# A nanobody against the helical face of a Flammeovirga HPt domain

An exposed phenylalanine stands out on one helix of this target, an HPt domain-containing protein from Flammeovirga. Acidic residues lie to one side of it, and a strip of aliphatic side chains to the other.

Target sequence: MLTDVDFDGLYDIADGDEEFLFSILLVIEKNLKEYPSEMTALLNNNAILEFGKKAHKLKSSTAYLGHQELEELLIFMEDALNHEKTELEEKLKQLTMLSEAVLVNIHKKIEELS

Starting nanobody (VHH): QVQLVESGGGLVQAGGSLRLSCAASGFIDVVYEDGWYRQAPGKQRELVAAIGILGRTNYADFVKGRFTISRGNAKNTVYLQMNSLSVEDTAVYYCATELVDDGDLALLLYWGQGTQVTVSS

Co-folded model of the target and the binder:
Amino acid sequence: MLTDVDFDGLYDIADGDEEFLFSILLVIEKNLKEYPSEMTALLNNNAILEFGKKAHKLKSSTAYLGHQELEELLIFMEDALNHEKTELEEKLKQLTMLSEAVLVNIHKKIEELS
Amino acid sequence: QVQLVESGGGLVQAGGSLRLSCAASGFIDVVYEDGWYRQAPGKQRELVAAIGILGRTNYADFVKGRFTISRGNAKNTVYLQMNSLSVEDTAVYYCATELVDDGDLALLLYWGQGTQVTVSS
Repeated sequence: MLTDVDFDGLYDIADGDEEFLFSILLVIEKNLKEYPSEMTALLNNNAILEFGKKAHKLKSSTAYLGHQELEELLIFMEDALNHEKTELEEKLKQLTMLSEAVLVNIHKKIEELS
Repeated sequence: QVQLVESGGGLVQAGGSLRLSCAASGFIDVVYEDGWYRQAPGKQRELVAAIGILGRTNYADFVKGRFTISRGNAKNTVYLQMNSLSVEDTAVYYCATELVDDGDLALLLYWGQGTQVTVSS
């Protein structure tokens, strides 16, 4: 939870388009706010394949943040079929904490651009 | 499963005005850009006006000064105010929205079914 977000990757894919940069930051914000609780519900219902798909989608949308710890968690969780439920529950707690920390940086950047 | 529905088209005298509306429904991802396009018989579909998520607008050269694109307070409705209409504005008008995919951040384009605008002299 000490790793800062590196926005260089997002600036690169936006390629000077401020409208696009702002829109992808809003997607990332929405996903970090919503996916941990959605994944928790999926896990509680033993929907392991869908849990892995959600982890994959979150990994894809956050890939450009340069956040190694977040990426490692999501790699583990997208491979959910190969892990025990208790392991996934532990990683999900870590994801929730990291998502809250990353959201602070995302909110600051959104305010800068708006 | 985004659905876009245009309204406000019709028959109008040259020099008159119309206001087109586009209502979006269904699951709505983050919008990158909304736009109005038109297609006259025998012609290619062409941009009329666009508005980005930050509110920046872009107009085709032929419509600057006569038309105004805007977004409603609820963000699920986009308008095109069309003033000083001429017979050359006769076309089917389509709204379009570009959304950011929540996975790979790709832009996804959706179209409405269109509304007819007919300008009589």

All structures and binding outcomes here are computed predictions rather than measurements. Numbering runs sequentially along each chain, without an antibody scheme. Each variant carries the nanobody swaps named in its heading and is compared with the parent, the best design so far.

## Tyrosine in place of Asp102

Asp102, in CDR3, forms a salt bridge with the target's Lys57, a hydrogen bond to Tyr35 and a backbone hydrogen bond with Asn31. Tyrosine here is predicted to weaken binding greatly. The variant has no reliable placement on the target, plausibly because a bulky, neutral ring cannot replace the charge pair.

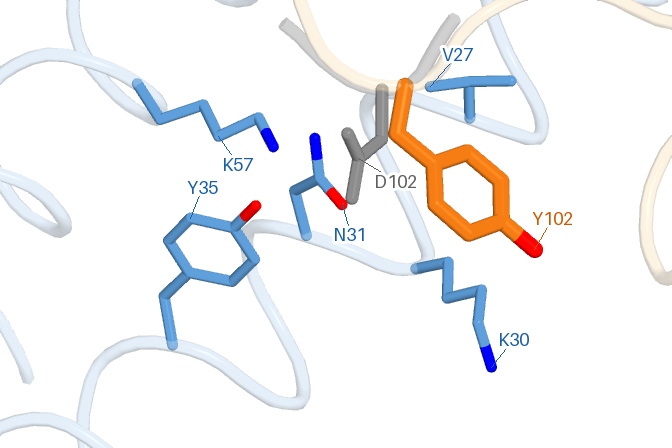
Tyrosine (new, orange) in place of Asp102 (old, gray), with target residues in blue, including Asn31, Tyr35 and Lys57. Throughout, dashed lines are the polar contacts of just the one model drawn; only those that persist from model to model count as bonds in the text.

## Isoleucine in place of Tyr32

In CDR1, Tyr32 lies against the target's Asp17, Glu19 and Phe20 and hydrogen-bonds to Asp17. The swap is predicted to impair binding severely, and no convincing complex emerges. A short, branched side chain probably cannot cover the surface that the flat ring does.

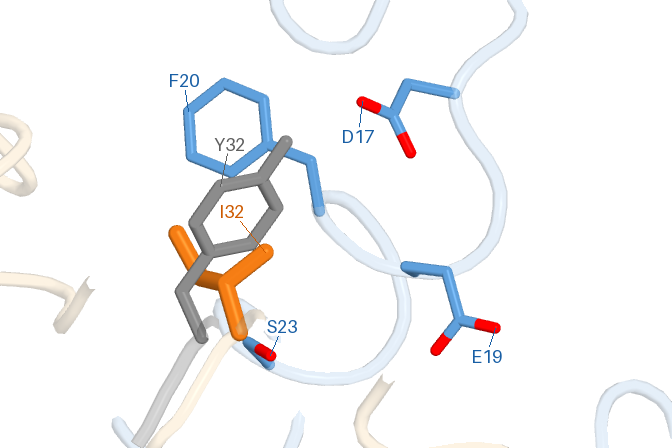
Isoleucine in place of Tyr32, beside target Asp17, Glu19 and Phe20.

## Aspartate in place of Val30, glutamate in place of Gly52, leucine in place of Ile53

Val30 rests on target Ser23, Leu26 and Val27. In CDR2, Gly52 grazes target Glu19, while Ile53 contacts Glu19, Phe22 and Ser23. Together the swaps are predicted to weaken binding sharply, leaving the pose uncertain. New acids beside a greasy patch and a glutamate look unfavorable, though no swap can be blamed individually.

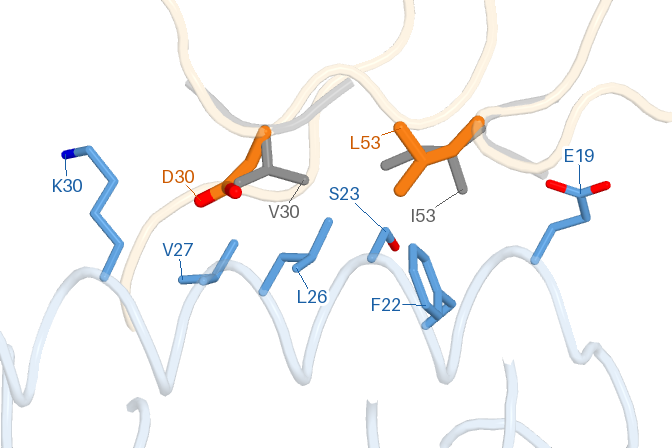
Leucine in place of Ile53 and aspartate in place of Val30, overlaid on the parent's pose near target Phe22, Leu26 and Val27.

## Phenylalanine in place of Tyr32, lysine in place of Gly52, glutamate in place of Asp102

Tyr32 hydrogen-bonds to target Asp17, Gly52 hardly reaches target Glu19, and Asp102 pairs with target Lys57. This variant is predicted to improve binding and becomes the parent.

Phe32 gives up the hydrogen bond but lies against the target's Glu19, Phe20 and Ser23. Lys52 now forms a salt bridge with target Asp17 and leans on Glu19, while Glu102 preserves the aspartate's interactions. The added charge pair is an attractive explanation, but its effect is not isolated.

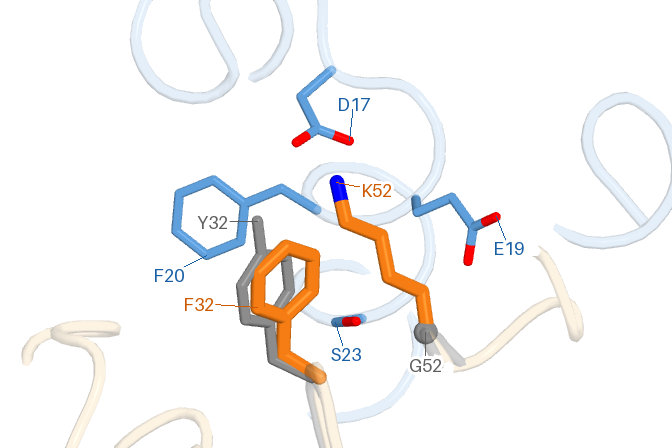
Phenylalanine in place of Tyr32 and lysine in place of Gly52, with target Asp17, Glu19 and Phe20.

## Leucine in place of Val31

Val31, in CDR1, only brushes target Ser23. Leucine is predicted to strengthen binding and is carried forward. It gains a backbone hydrogen bond with that serine, from which the binder's Phe32 and Ile53 withdraw, and binder Val100 reaches target Phe20. This suggests that the loops settle differently, with little direct help from the larger side chain.

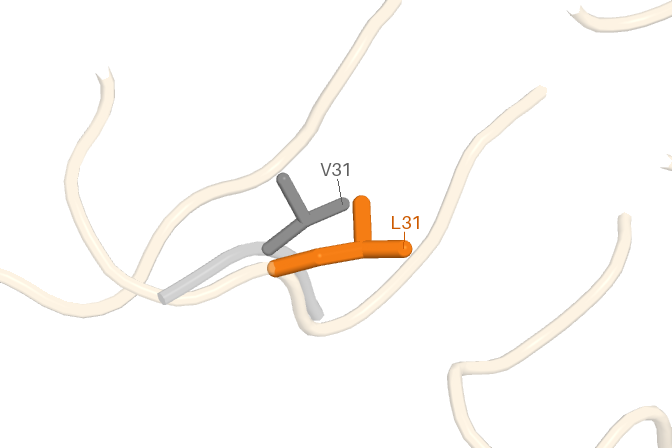
Leucine in place of Val31, with no target residue close enough to draw.

## Glutamate in place of Gly103

Gly103, in CDR3, hydrogen-bonds to target Ser61, backbone to backbone. Predicted binding is essentially unchanged by the swap, so the parent stays. Glu103 keeps that bond and touches target Lys57, but the binder's Glu102 loses its links to Lys57 and Tyr35. Gains and losses may simply cancel.

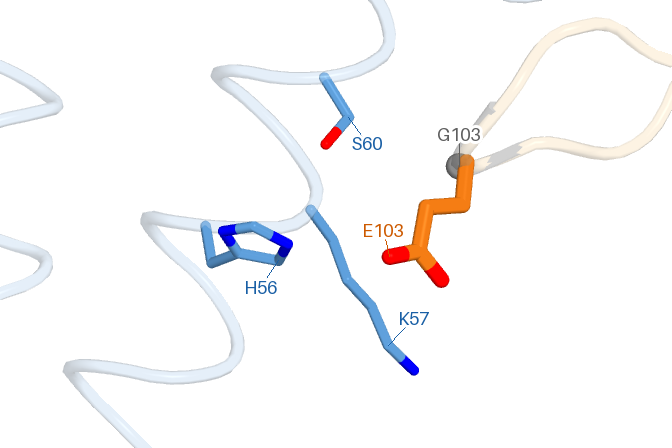
Glutamate in place of Gly103, near target His56, Lys57 and Ser60.

## Isoleucine in place of Val30

Val30 covers the target's Ser23, Leu26 and Val27. Isoleucine is predicted to leave binding about the same, and the parent is retained. It meets the same residues, so the extra carbon seems to add little by itself.

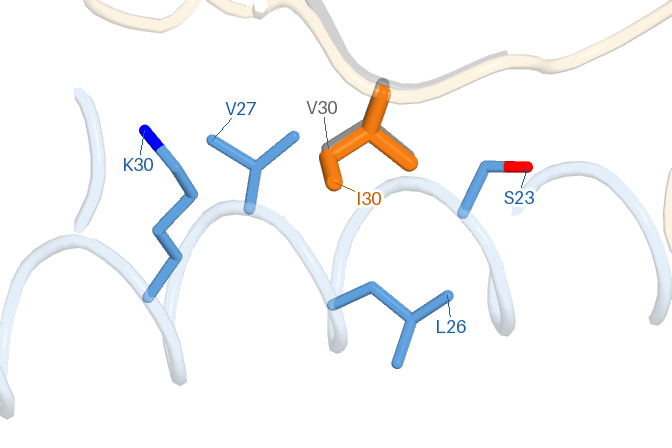
Isoleucine in place of Val30, with target Ser23, Leu26, Val27 and Lys30.

## Isoleucine in place of Val30, serine in place of Arg56, valine in place of Leu108

Val30 sits on that same patch, Arg56 in CDR2 has a backbone hydrogen bond with target Glu19, and Leu108 in CDR3 makes no lasting target contact. The combination is predicted to strengthen binding, and all three swaps enter the parent.

Ile30 keeps the patch, Ser56 hydrogen-bonds to target Glu19, and Val108 stays off the interface. The binder's Ile53 loses its backbone bond with Glu19. Since isoleucine alone makes little difference, the gain probably involves position 56, position 108 or the swaps acting together.

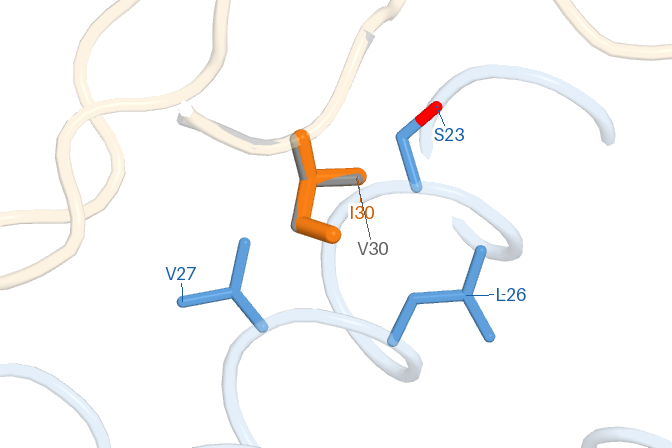
Isoleucine in place of Val30, against target Ser23, Leu26 and Val27.

## Glutamine in place of Asp104

Asp104, in CDR3, makes only glancing contact with target Ser60. Glutamine is predicted to impair binding, even though it forms a hydrogen bond to that serine. The contacts do not explain the loss; perhaps the aspartate's charge or its influence on loop shape matters.

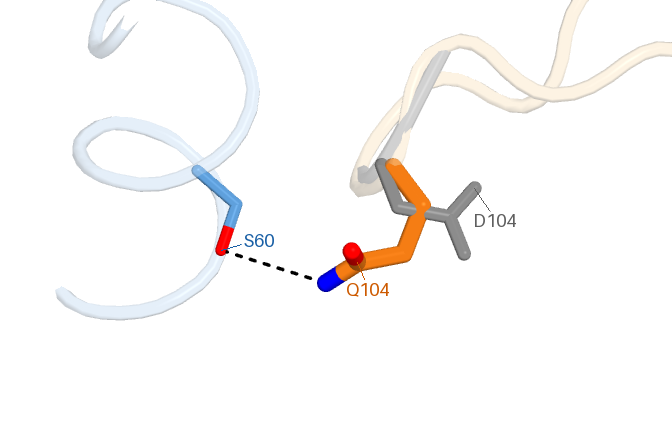
Glutamine in place of Asp104, beside target Ser60.

## Serine in place of Glu98

Glu98 lies at the start of CDR3, without steady contact with the target. The swap is predicted to weaken binding drastically, and the model finds no dependable pose. Interface contacts offer no reason, but the glutamate may support the loop from within the nanobody.

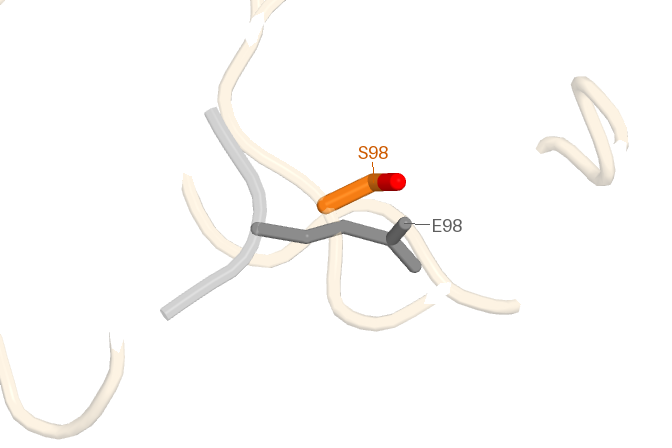
Serine in place of Glu98, overlaid on the parent's pose, with no target residue near enough to draw.

## Serine in place of Ile30

Ile30 lies across target Ser23, Leu26 and Val27. Serine is predicted to weaken binding. It retains only a faint touch on Val27, and new contacts from the binder's Asp29 and Val100 apparently fail to make up for the lost hydrophobic packing.

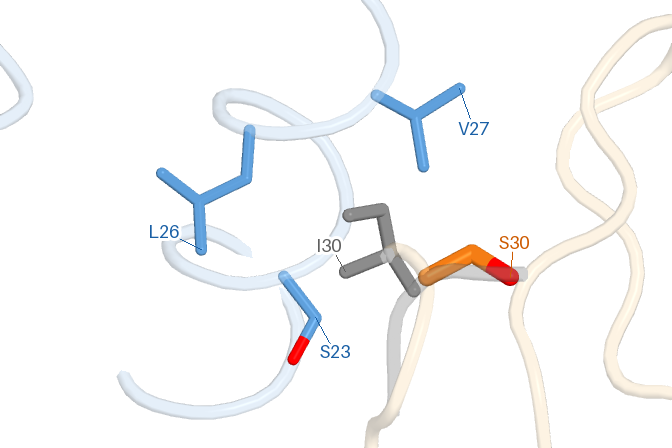
Serine in place of Ile30, facing target Ser23, Leu26 and Val27.

## Glutamate in place of Phe32

In this parent, Phe32 nestles against target Asp17, Glu19 and Phe20. Glutamate is predicted to impair binding heavily, with no well-defined complex. The likely cost is twofold: the ring is gone, and a negative charge faces the target's acids.

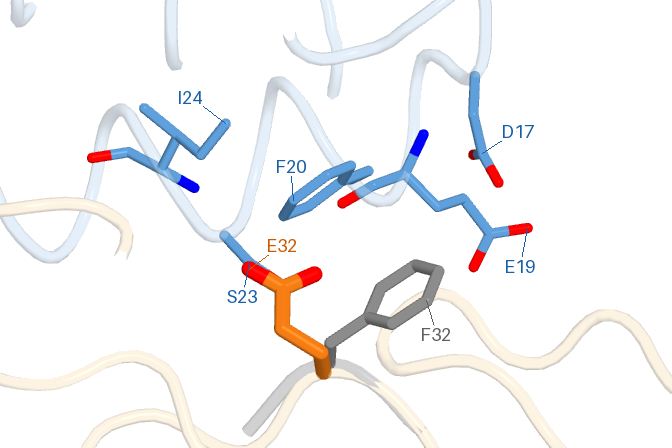
Glutamate in place of Phe32, overlaid on the parent's pose by target Asp17, Glu19 and Phe20.

## Serine in place of each of Ile30, Phe32 and Gly103

Ile30 and Phe32 cover the target helix around Val27 and Phe20, and Gly103 bonds to the backbone of target Ser61. These swaps are predicted to weaken binding greatly, and the variant cannot be placed with confidence. Serine at position 30 is already costly alone, and removing the ring probably compounds the damage.

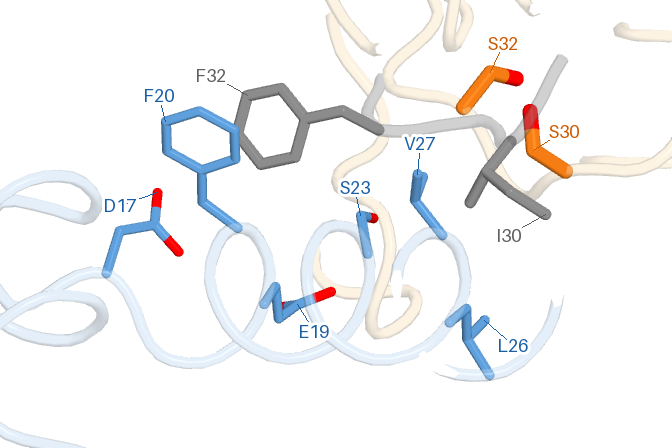
Serines in place of Phe32 and Ile30, overlaid on the parent's pose near target Phe20, Leu26 and Val27.

## Tyrosine in place of Phe27, histidine in place of Leu31, tyrosine in place of Phe32

Within CDR1, Phe27 has no stable target contact, Leu31 has a backbone bond with target Ser23, and Phe32 meets target Asp17, Glu19 and Phe20. The variant is predicted to impair binding. Tyr27 skims target Lys30 and Tyr32 regains the hydrogen bond to Asp17, but His31 loses touch with the target. That loss may outweigh the gains, although the effects cannot be separated.

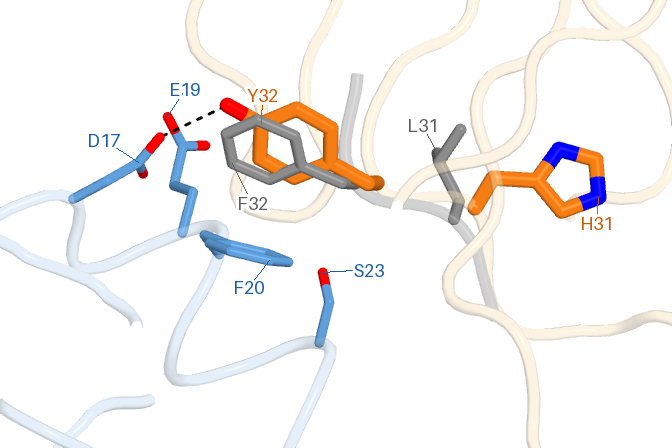
Tyrosine in place of Phe32 and histidine in place of Leu31, with target Asp17, Phe20 and Ser23.

## Asparagine in place of Phe32, methionine in place of Ser56, histidine in place of Gly103

Phe32 adjoins target Phe20, while Ser56 and Gly103 hydrogen-bond to target Glu19 and Ser61, respectively. Replacing them is predicted to impair binding severely. No trustworthy pose results, as with every other variant lacking a ring at position 32, though the accompanying swaps may contribute.

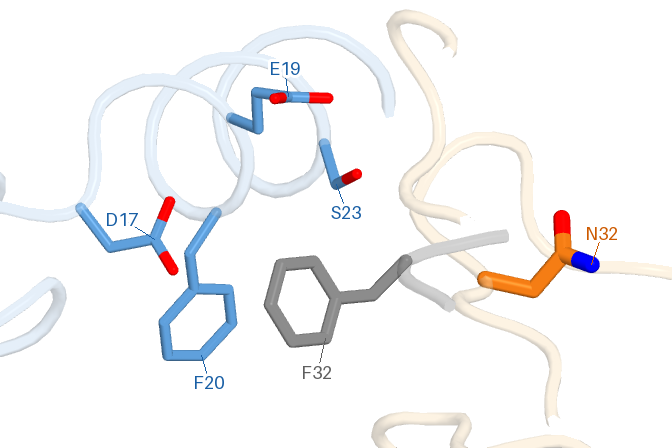
Asparagine in place of Phe32, overlaid on the parent's pose beside target Asp17, Glu19 and Phe20.

## Threonine in place of Ile30, tyrosine in place of Leu54, glutamine in place of Gly103

Ile30 occupies the aliphatic patch, Leu54 in CDR2 rests on target Glu19 and Phe22, and Gly103 bonds to target Ser61. This set is predicted to weaken binding markedly.

Thr30 holds only target Val27, while Gln103 keeps the Ser61 bond. Tyr54 hydrogen-bonds to the backbone of target Leu113 but loses the leucine's backbone bond with Glu19, from which the binder's Phe32 and Ile53 also pull away. A looser fit along the helix is the probable cause.

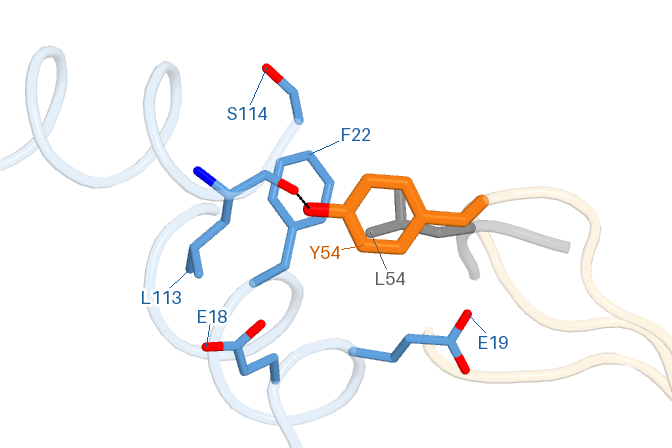
Tyrosine in place of Leu54, among target Glu19, Phe22 and Leu113.

## Valine in place of Ile30, arginine in place of Ser56, aspartate in place of Glu102

These swaps restore starting residues where Ile30 meets the aliphatic patch, Ser56 bonds to target Glu19 and Glu102 pairs with target Lys57. They are predicted to impair binding greatly. Yet Val30 covers the same patch, Arg56 forms a salt bridge with Glu19, and Asp102 engages target Asn31, Tyr35 and Lys57. These reasonable-looking contacts leave the drop unexplained.

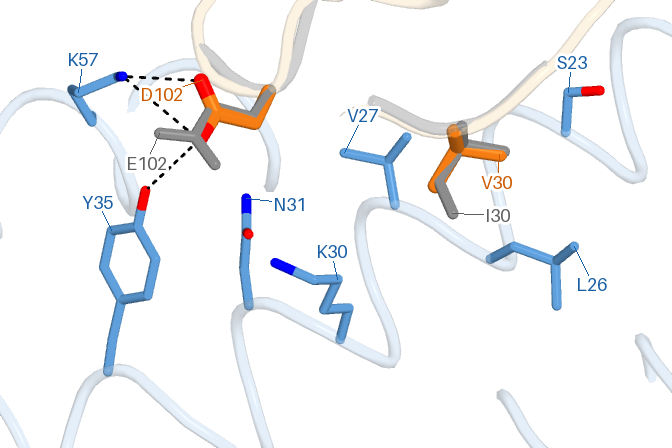
Aspartate in place of Glu102 and valine in place of Ile30, with target Val27, Tyr35 and Lys57.

## Valine in place of Ile30, arginine in place of Ile53, lysine in place of Asp104

Ile30 contacts target Ser23, Leu26 and Val27, Ile53 lies on target Glu19 and Phe22, and Asp104 just reaches target Ser60. The variant is predicted to weaken binding sharply and has no credible pose. Arginine may suit the surface of Phe22 poorly, and the charge reversal may disturb CDR3, but neither is tested alone.

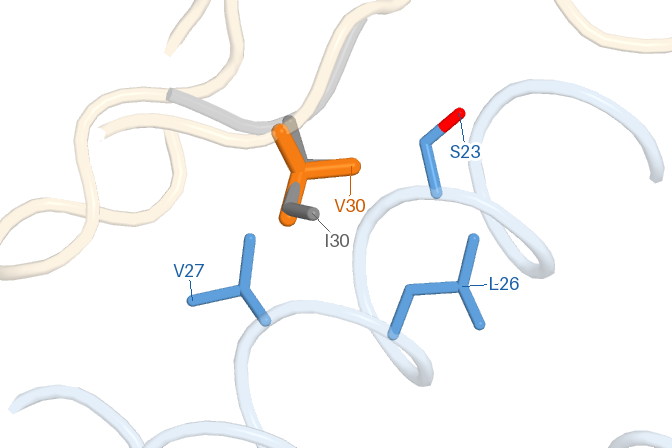
Valine in place of Ile30, next to target Ser23, Leu26 and Val27.

## The final design and what the target wants

The best design overall is the parent carrying Ile30, Leu31, Phe32, Lys52, Ser56, Glu102 and Val108. Together, these swaps are predicted to improve binding greatly over the start, and the interface is modelled with confidence.

Final sequence: QVQLVESGGGLVQAGGSLRLSCAASGFIDILFEDGWYRQAPGKQRELVAAIKILGSTNYADFVKGRFTISRGNAKNTVYLQMNSLSVEDTAVYYCATELVDEGDLALVLYWGQGTQVTVSS

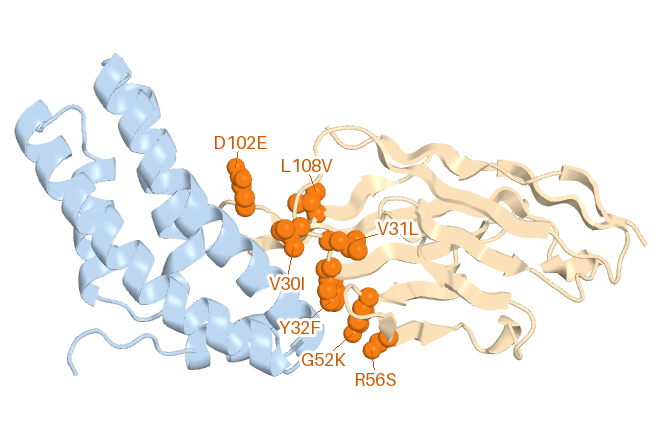
The final complex, with the target pale blue, the binder pale orange and side chains that differ from the start as orange spheres.

The predictions favor hydrophobic cover along the target helix. That means an aromatic ring at binder position 32 against target Phe20, an aliphatic residue at 30 on Leu26 and Val27, and leucine at 31. The modelled interface also keeps the binder's Ile53 and Leu54 on target Phe22. Binder Val100, Leu105 and Leu107 extend the nonpolar surface, though none is varied here.

Around this core, the favored designs complement the target's polar groups: lysine at 52 for Asp17, serine at 56 for Glu19 and an acid at 102 for Lys57, with the backbone at 103 bonded to Ser61. The lysine and serine arrive with other swaps, so their individual value is uncertain.

The predictions argue against removing the ring at 32, making 30 polar or putting tyrosine at 102. They also favor keeping the binder's Glu98 and Asp104, which appear to matter despite little or no contact with the target.